# Replacements at a Nanobody Interface with a PilT-Domain Protein from Anabaena

## Target and site

The target was a PilT protein domain protein from Anabaena, possibly one domain of a longer chain. The binder was a nanobody of 123 residues. Both are numbered sequentially along the chains shown, not by an antibody scheme.

Target sequence: MKYLLDTCVISEYVKKQPNQQVINWIDEQKESSLFISIITIAEIKKGIVKIEKSQPSRYQKLEQWLQKLAQRFKNRTLPLNENILDTWAKICGQSEAQGKKLPIMDSLIAATASAPPKNRKAKLRGG

Starting binder sequence: QVQLVESGGGLVQAGGSLRLSCAASGSTSSVSARGWYRQAPGKERELVAAIYDDGSIEYADSVKGRFTISRDNAKNTVYLQMNSLKPEDTAVYYCNFRRESMLAMERYYKNYWGKGTPVTVSS

Predicted complex (target, then binder):
């Protein structure tokens, strides 16, 4: 089974009071089955930049952690592509027709998870 | 979750041999150390032998040259060959697998233990 981890799930590792059940679940998965979106990398970088001056010690720890994350997922970080953006347009268009506007980053990650595996790059094909 | 089942313990005469087995079921992803501990009555649990993912092996001084740890990755099984057994080797032997967290900020381990297999070495 292949899993696309959203930003909240993967960020559990860096919370001050992490949910240990979430961390245990991730650590028990075969690493080759875990994927993240390039958007997740961007969201984490944004969060790290915000605290550079106010929390320099925590900033250094988070930067080191981000480097570890990026290295371990270098071949399992999904880019945005036309197929994903087509899926995103469909999801968001249907939601807005029903009166619900989805946050753009969450909807891009959701579209990445919903795109058909056979229409993606080969790294999700084995799911 | 990892479930560990030890086998091969029992009663043996001093100078004899036993081979302990530990079969693992469940996910062994990110398990970085596998080993054996023992606890004699009234004593603290102590390391006997460990085998690490990098192939390095650690033995307690009291068992060096007599005990050999090995593993079979295809069977998710760890073995402890115990030769030249002494009465002071009498203990309950516990299998331990240690999983390293994939992405923790600080190094973090979760330990899994079997129920133990008793070994008695008579004089």
């Amino acid at each position: 089974m292949k899993y696309l981890l959203d930003t909240c799930v993967i960020s559990e590792y860096v919370k001050k009071q992490p949910n240990q059940q979430v961390i245990n679940w991730i650590d028990e998965q075969k690493e080759s089955s875990l994927f993240i979106s390039i958007i997740t990398i961007a969201e984490i970088k944004k969060g790290i930049v915000k605290i550079e001056k106010s929390q320099p010690s925590r900033y250094q720890k988070l930067e080191q952690w981000l480097q570890k994350l990026a290295q371990r997922f270098k071949n399992r970080t999904l880019p945005l592509n036309e197929n994903i953006l087509d899926t995103w347009a469909k999801i968001c268009g249907q939601s807005e027709a029903q009166g619900k506007k989805l946050p753009i980053m969450d909807s891009l990650i959701a579209a990445t998870a919903s795109a058909p595996p056979k229409n993606r790059k080969a790294k999700l094909r084995g799911g | 979750q990892v479930q560990l089942v030890e086998s091969g313990g029992g009663l043996v005469q001093a100078g004899g041999s036993l081979r302990l087995s530990c079969a693992a079921s469940g996910s062994t992803s990110s398990v970085s150390a596998r080993g054996w501990y023992r606890q004699a009555p009234g004593k603290e649990r102590e390391l006997v032998a460990a085998i690490y993912d990098d192939g390095s092996i650690e033995y307690a001084d009291s068992v060096k040259g007599r005990f050999t740890i090995s593993r079979d990755n295809a069977k998710n099984t760890v073995y402890l060959q115990m030769n030249s057994l002494k009465p002071e080797d009498t203990a309950v032997y516990y299998c331990n697998f240690r999983r390293e967290s994939m992405l923790a900020m600080e190094r973090y381990y979760k330990n899994y233990w079997g129920k133990g297999t008793p070994v008695t070495v008579s004089s």

The site lay mainly on target helices. Ile10, Tyr13, Val14, Ile23, Ile26, Leu62, Trp65, Leu69 and Phe73 supplied nonpolar or aromatic surface; Asp27, Glu28 and Glu31 supplied negative charge; and Lys61 and Arg72 supplied positive charge. Gln29, Lys30 and Leu34 sat in loops. The binder reached this site mostly through its first and third variable loops, CDR1 and CDR3.

Every structure and every change in binding reported here came from a computational model; none was observed in an experiment. Each candidate was built on the reference, meaning the best design up to that point.

## Leu103 to Phe

Leu103, in the binder's CDR3, packed against target residues Ile10, Tyr13, Lys68 and Leu69, and its backbone hydrogen-bonded to Trp65. The candidate replaced it with Phe.

In comparison to the reference, the Phe103 binder showed a predicted gain in affinity, and it became the new reference. Phe103 kept the backbone bond and packed against Ile10, Tyr13, Ile26, Glu31, Leu34, Leu69, Arg72 and Phe73. The larger aromatic ring probably covered more of this largely nonpolar surface.

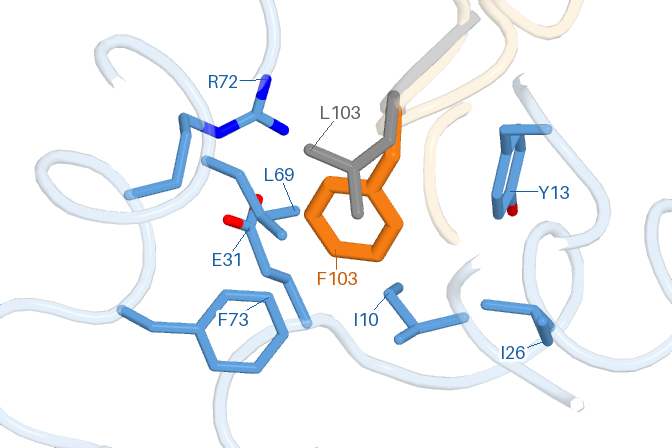
Close-up of Leu103 to Phe, with the old side chain in gray, the new one in orange and target residues Ile10, Tyr13, Ile26, Glu31, Leu69, Arg72 and Phe73 in blue. Each close-up shows one of several predicted models, with close polar atoms joined by dashes; the description keeps to bonds found in a majority of the models.

## Ser29 to Pro, Phe103 to Gly and Lys110 to Asn

In CDR1, the side chain of Ser29 hydrogen-bonded to the backbone of target Glu28 and packed against that residue. Phe103 held the broad contact described above, while Lys110 in CDR3 made only slight contact with Asn24. All three were replaced together.

On the target, this was a probable severe impairment, so the reference stood. The model did not settle on a reliable placement for the new residues, leaving their contacts unknown. Gly103 has no side chain with which to replace the Phe packing, a plausible contributor, but the three effects could not be separated.

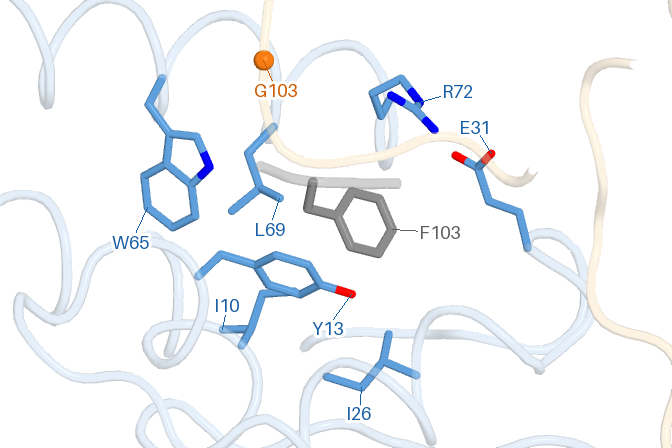
Close-up of Phe103 to Gly, laid onto the earlier design's pose, with target residues Ile10, Tyr13, Ile26, Glu31, Trp65, Leu69 and Arg72.

## Ser27 to Ala, Arg99 to Gln and Tyr108 to Val

Ser27 in CDR1 used its side chain to hydrogen-bond to the backbone of target Glu28, which it also packed against. In CDR3, Arg99 packed against Asp27 and Glu28, and Tyr108 lightly touched Gln20.

In the event of this triple replacement, affinity would probably decrease, and the reference was retained. Ala27 kept its packing but not the hydrogen bond, Gln99 only grazed Asp27, and Val108 had no steady contact. Losing the positive charge of Arg99 beside two acidic residues may have contributed, though the group did not isolate it.

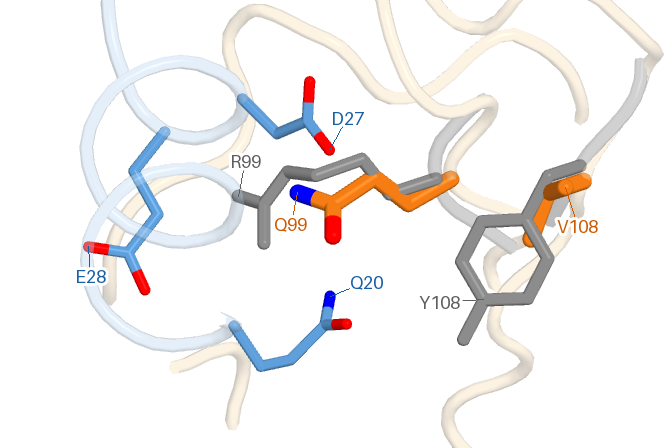
Close-up of Arg99 to Gln and Tyr108 to Val, with target residues Gln20, Asp27 and Glu28.

## Ser29 to Tyr

Ser29 was replaced alone. In the reference, its side chain hydrogen-bonded to the backbone of target Glu28 and packed against the same residue.

Note on Tyr29: it was predicted to improve affinity for the target, and it was carried forward. The hydrogen bond was gone, but Tyr29 packed against Glu28, Gln29 and Lys30. The larger side chain probably gained more from this wider contact than the lost bond had provided.

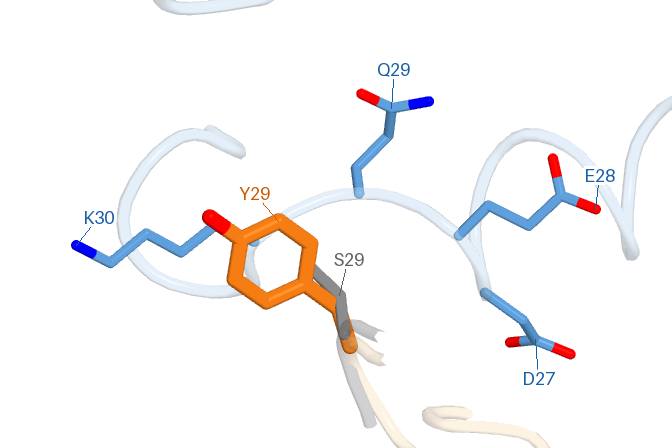
Close-up of Ser29 to Tyr, with target residues Asp27, Glu28, Gln29 and Lys30.

## Tyr29 to Arg, Ser101 to Thr and Phe103 to Tyr

This candidate changed Tyr29, which packed against target Glu28, Gln29 and Lys30; Ser101 in CDR3, whose side chain hydrogen-bonded to Asp27; and Phe103, with its broad packing.

The evaluated binder was predicted to bind far more weakly than the reference, which was kept. Arg29 lost Glu28, and Thr101 barely met Asp27. Tyr103 lost Leu34 but gained a hydrogen bond to Glu31. A backbone bond from the binder's Gln1 to Glu28 also disappeared. Arg29 placed a positive charge near target Lys30, one possible penalty among several.

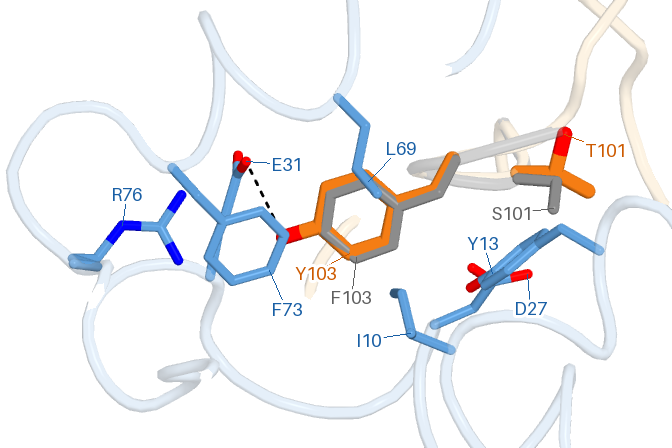
Close-up of Phe103 to Tyr and Ser101 to Thr, with target residues Ile10, Tyr13, Asp27, Glu31, Leu69, Phe73 and Arg76.

## Ala104 to Val

Ala104, next to Phe103 in CDR3, made slight contact with target Tyr13 and Trp65. Val was tested here alone.

The replacement merited attention because it was predicted to impair binding, and Ala104 stayed. Val104 packed more fully against Tyr13, so the contacts alone did not explain the loss. Its extra bulk may have been poorly tolerated.

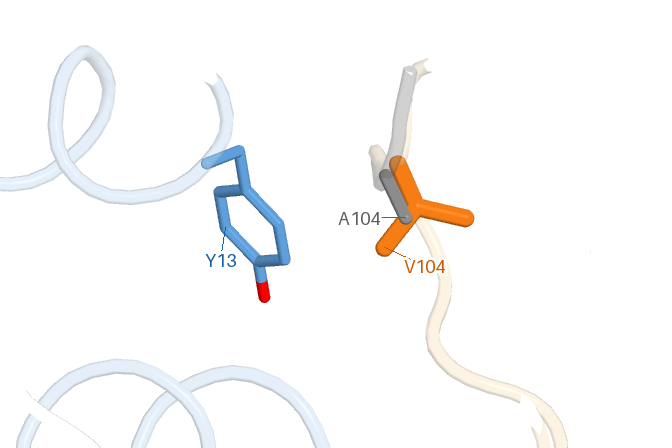
Close-up of Ala104 to Val, with target residue Tyr13.

## Ser30 to Tyr, Tyr108 to Arg and Tyr112 to Glu

The side chain of Ser30, in CDR1, hydrogen-bonded to the backbone of target Asp27. In CDR3, Tyr108 and Tyr112 lightly touched Gln20 and Glu28, respectively.

Compared with the reference, the triple candidate showed a large predicted loss of affinity and was set aside. Tyr30 switched to packing against and hydrogen-bonding with Glu31. Arg108 touched Gln20 and Ile23 lightly, while Glu112 had no steady contact. Tyr29 also lost its packing on Glu28. Glu112 introduced negative charge near an already acidic patch, which may have been unfavorable, but no single replacement could be blamed.

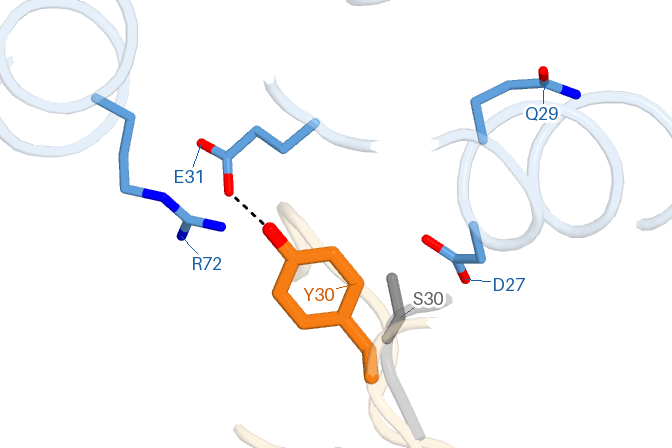
Close-up of Ser30 to Tyr, with target residues Asp27, Gln29, Glu31 and Arg72.

## Ser30 to Asn, Met102 to Leu and Ala104 to Ser

Ser30 again began with its side-chain bond to the backbone of target Asp27. Met102 in CDR3 packed against Ile26, Asp27 and Glu31, with backbone bonds to Asp27 and Arg72. Ala104 only grazed Tyr13 and Trp65.

On the target, this was a probable improvement, and all three replacements entered the reference. Asn30 hydrogen-bonded to the backbone of both Asp27 and Gln29, whereas Leu102 and Ser104 kept the contacts of their predecessors. The added polar contact from Asn30 was the clearest visible change, but the gain belonged to the group.

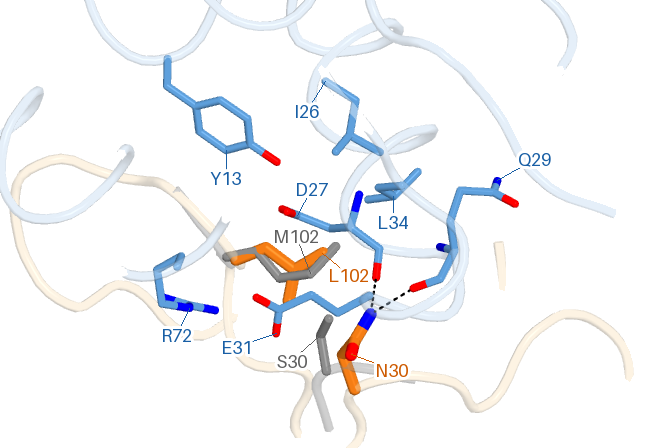
Close-up of Met102 to Leu and Ser30 to Asn, with target residues Tyr13, Ile26, Asp27, Gln29, Glu31, Leu34 and Arg72.

## Ser104 to Trp

Ser104 lightly touched target Tyr13 and Trp65. It was replaced alone with Trp, a much larger aromatic residue.

In the event of this replacement, affinity would probably decrease sharply, so Ser104 remained. Trp104 packed against Tyr13, Pro18 and Ile23, and the binder's Lys110 gained a hydrogen bond to Asn24. These added contacts did not account for the loss; the size of Trp was a plausible cause.

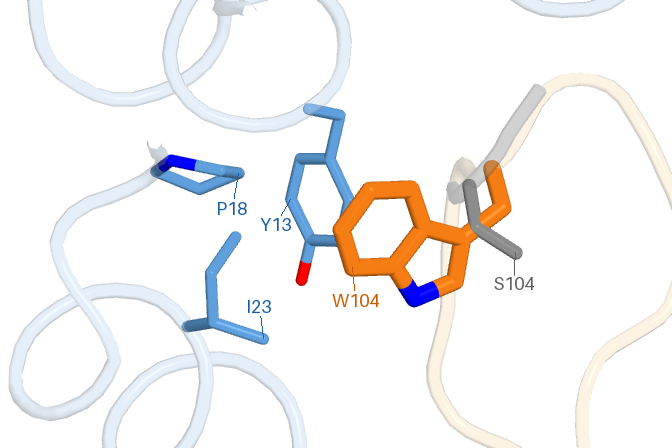
Close-up of Ser104 to Trp, with target residues Tyr13, Pro18 and Ile23.

## Tyr29 to Phe, Leu102 to Gly and Phe103 to His

Tyr29 packed against target Glu28, Gln29 and Lys30. Leu102 packed against Ile26, Asp27 and Glu31, and Phe103 covered the wider nonpolar surface.

Note on this trio: it was predicted to weaken affinity greatly, and the reference was unchanged. No dependable placement emerged for the new residues. Gly102 and His103 together offered less nonpolar side chain than Leu and Phe, a likely disadvantage. The role of Phe29 remained unresolved.

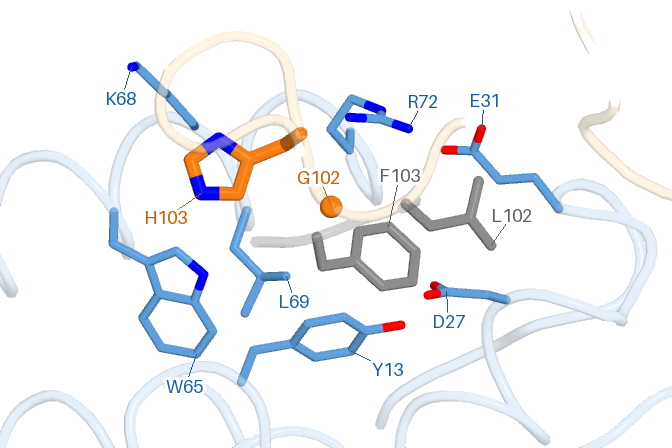
Close-up of Phe103 to His and Leu102 to Gly, laid onto the earlier design's pose, with target residues Tyr13, Asp27, Glu31, Trp65, Lys68, Leu69 and Arg72.

## Ser104 to Ile, Met105 to Thr and Lys110 to Gln

Ser104 and Lys110 made only slight contacts, the former with target Tyr13 and Trp65 and the latter with Asn24. Met105, also in CDR3, packed against Val14, Lys61 and Trp65.

The evaluated binder was predicted to bind far more weakly than the reference, so none of the three was adopted. Ile104 barely met Tyr13, Thr105 retained only Trp65, and Gln110 gained a hydrogen bond to Asn24. The shorter, more polar Thr probably filled the Met105 site less well, though its share of the loss was not isolated.

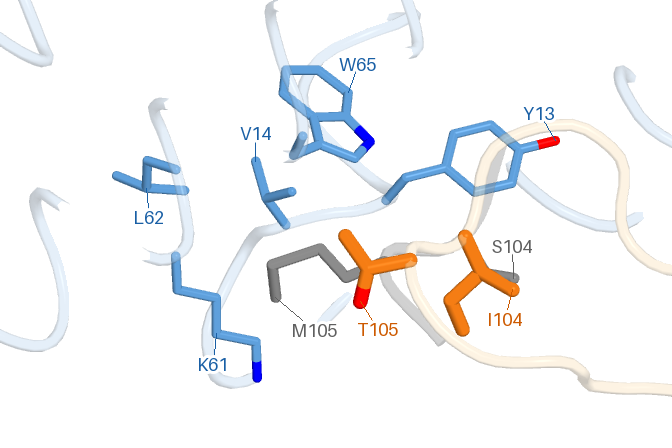
Close-up of Met105 to Thr and Ser104 to Ile, with target residues Tyr13, Val14, Lys61, Leu62 and Trp65.

## Ser27 to Asn, Leu102 to Tyr and Phe103 to Tyr

Ser27 hydrogen-bonded through its side chain to the backbone of target Glu28 and packed against it. Leu102 packed against Ile26, Asp27 and Glu31, beside the broad contact of Phe103.

The combination was notable for a large predicted impairment of binding, and the reference held. Asn27 only grazed Glu28. Tyr102 gained Leu34 packing and side-chain bonds to the backbone of Gln29 and Glu31; Tyr103 gained a bond to Glu31 but lost Leu34. Meanwhile, Asn30 lost both its hydrogen bonds. Those losses may have outweighed the new polar contacts.

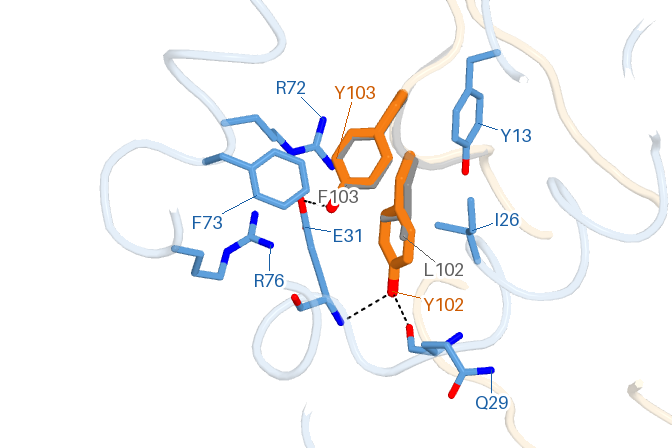
Close-up of Phe103 to Tyr and Leu102 to Tyr, with target residues Tyr13, Ile26, Gln29, Glu31, Arg72, Phe73 and Arg76.

## Tyr29 to Gln, Arg99 to Thr and Met105 to Trp

Tyr29 packed against target Glu28, Gln29 and Lys30; Arg99 against Asp27; and Met105 against Val14, Lys61 and Trp65.

Compared with the reference, this candidate showed a large predicted loss of affinity and was not carried forward. The new residues had no trustworthy placement. Thr99 lacked the positive charge that Arg99 had offered to Asp27, a possible contributor within an unseparated group.

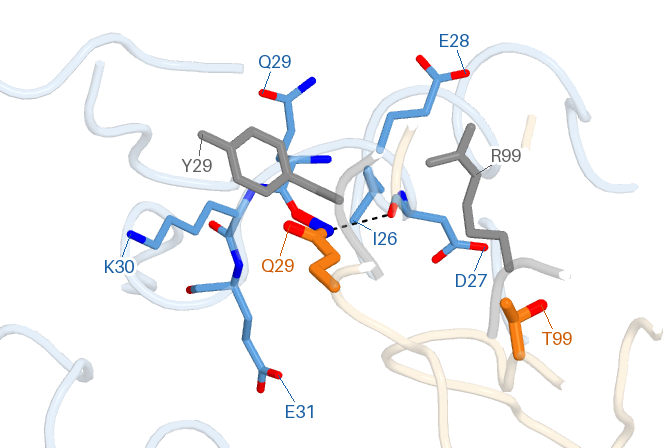
Close-up of Tyr29 to Gln and Arg99 to Thr, with target residues Ile26, Asp27, Glu28, Gln29, Lys30 and Glu31.

## Tyr29 to Ser, Arg99 to His and Lys110 to Ser

This candidate returned position 29 to its starting residue, removing the Tyr packing on target Glu28, Gln29 and Lys30. It also replaced Arg99, which packed against Asp27, and Lys110, which slightly touched Asn24.

On the target, this was a probable severe impairment, and the reference remained in place. The placements were again too uncertain to read contacts. The small Ser29 could not cover as much surface as Tyr, which probably accounted for part of the loss.

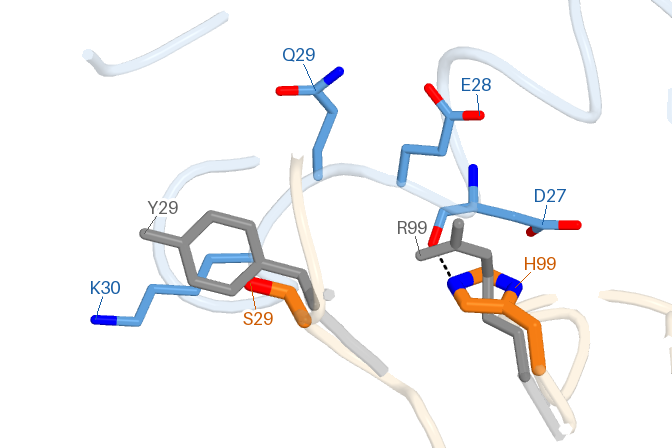
Close-up of Tyr29 to Ser and Arg99 to His, with target residues Asp27, Glu28, Gln29 and Lys30.

## Leu102 to Met

Leu102 packed against target Ile26, Asp27 and Glu31, with backbone bonds to Asp27 and Arg72. Met was restored here alone.

In the event of this replacement, affinity would probably stay put, and Leu102 was kept. Met102 preserved those contacts and added packing on Leu34. Both side chains are nonpolar and similar in size, which may explain the near-equivalence.

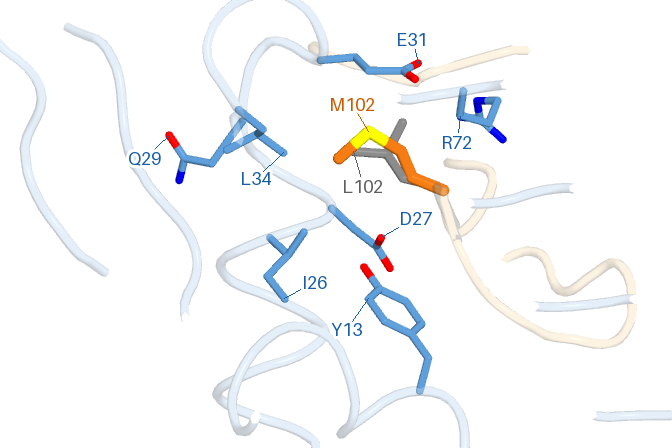
Close-up of Leu102 to Met, with target residues Tyr13, Ile26, Asp27, Gln29, Glu31, Leu34 and Arg72.

## Best design

The overall best design carried Tyr29, Asn30, Leu102, Phe103 and Ser104. It was predicted to bind far more strongly than the starting binder, with a confidently modelled interface.

Final binder sequence: QVQLVESGGGLVQAGGSLRLSCAASGSTYNVSARGWYRQAPGKERELVAAIYDDGSIEYADSVKGRFTISRDNAKNTVYLQMNSLKPEDTAVYYCNFRRESLFSMERYYKNYWGKGTPVTVSS

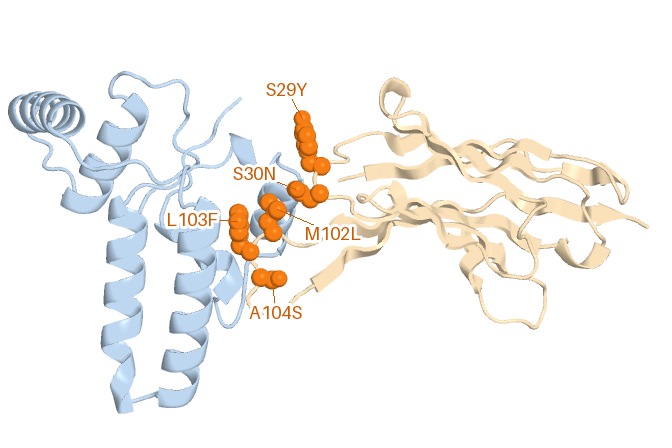
The whole final complex, with the target in pale blue, the binder in pale orange and the side chains that differ from the start as orange spheres.

## What this target wants from a binder

The predictions favor a large, nonpolar aromatic residue at binder position 103, facing the surface around target Ile10, Tyr13, Leu69 and Phe73. Phe surpassed Leu in a direct comparison. Tyr, His and Gly appeared only in losing groups, so their individual costs remain uncertain.

At position 29, they favor Tyr over Ser, with broad packing across Glu28, Gln29 and Lys30. Position 30 appears suited to a compact polar residue: Asn accompanied a gain, but was not tested alone. Position 102 accepts either Leu or Met.

Position 104 calls for a small residue. Val and the much bulkier Trp each lowered predicted affinity when tested alone, even while gaining contacts. Ala and Ser both served in successful designs.

Retaining Ser27, Arg99, Ser101 and Met105 is the cautious choice. They provide, respectively, a polar contact to Glu28, positive charge near Asp27, a hydrogen bond to Asp27, and nonpolar packing near Val14 and Trp65. Their replacements appeared only in losing groups, so these preferences are less certain. The same limit applies to positions 108, 110 and 112, where contacts were slight.

Overall, the predictions favor filling the nonpolar surface through position 103, keeping position 104 small, and matching the acidic edge with positive or hydrogen-bonding side chains. They advise against judging a replacement by its number of contacts alone.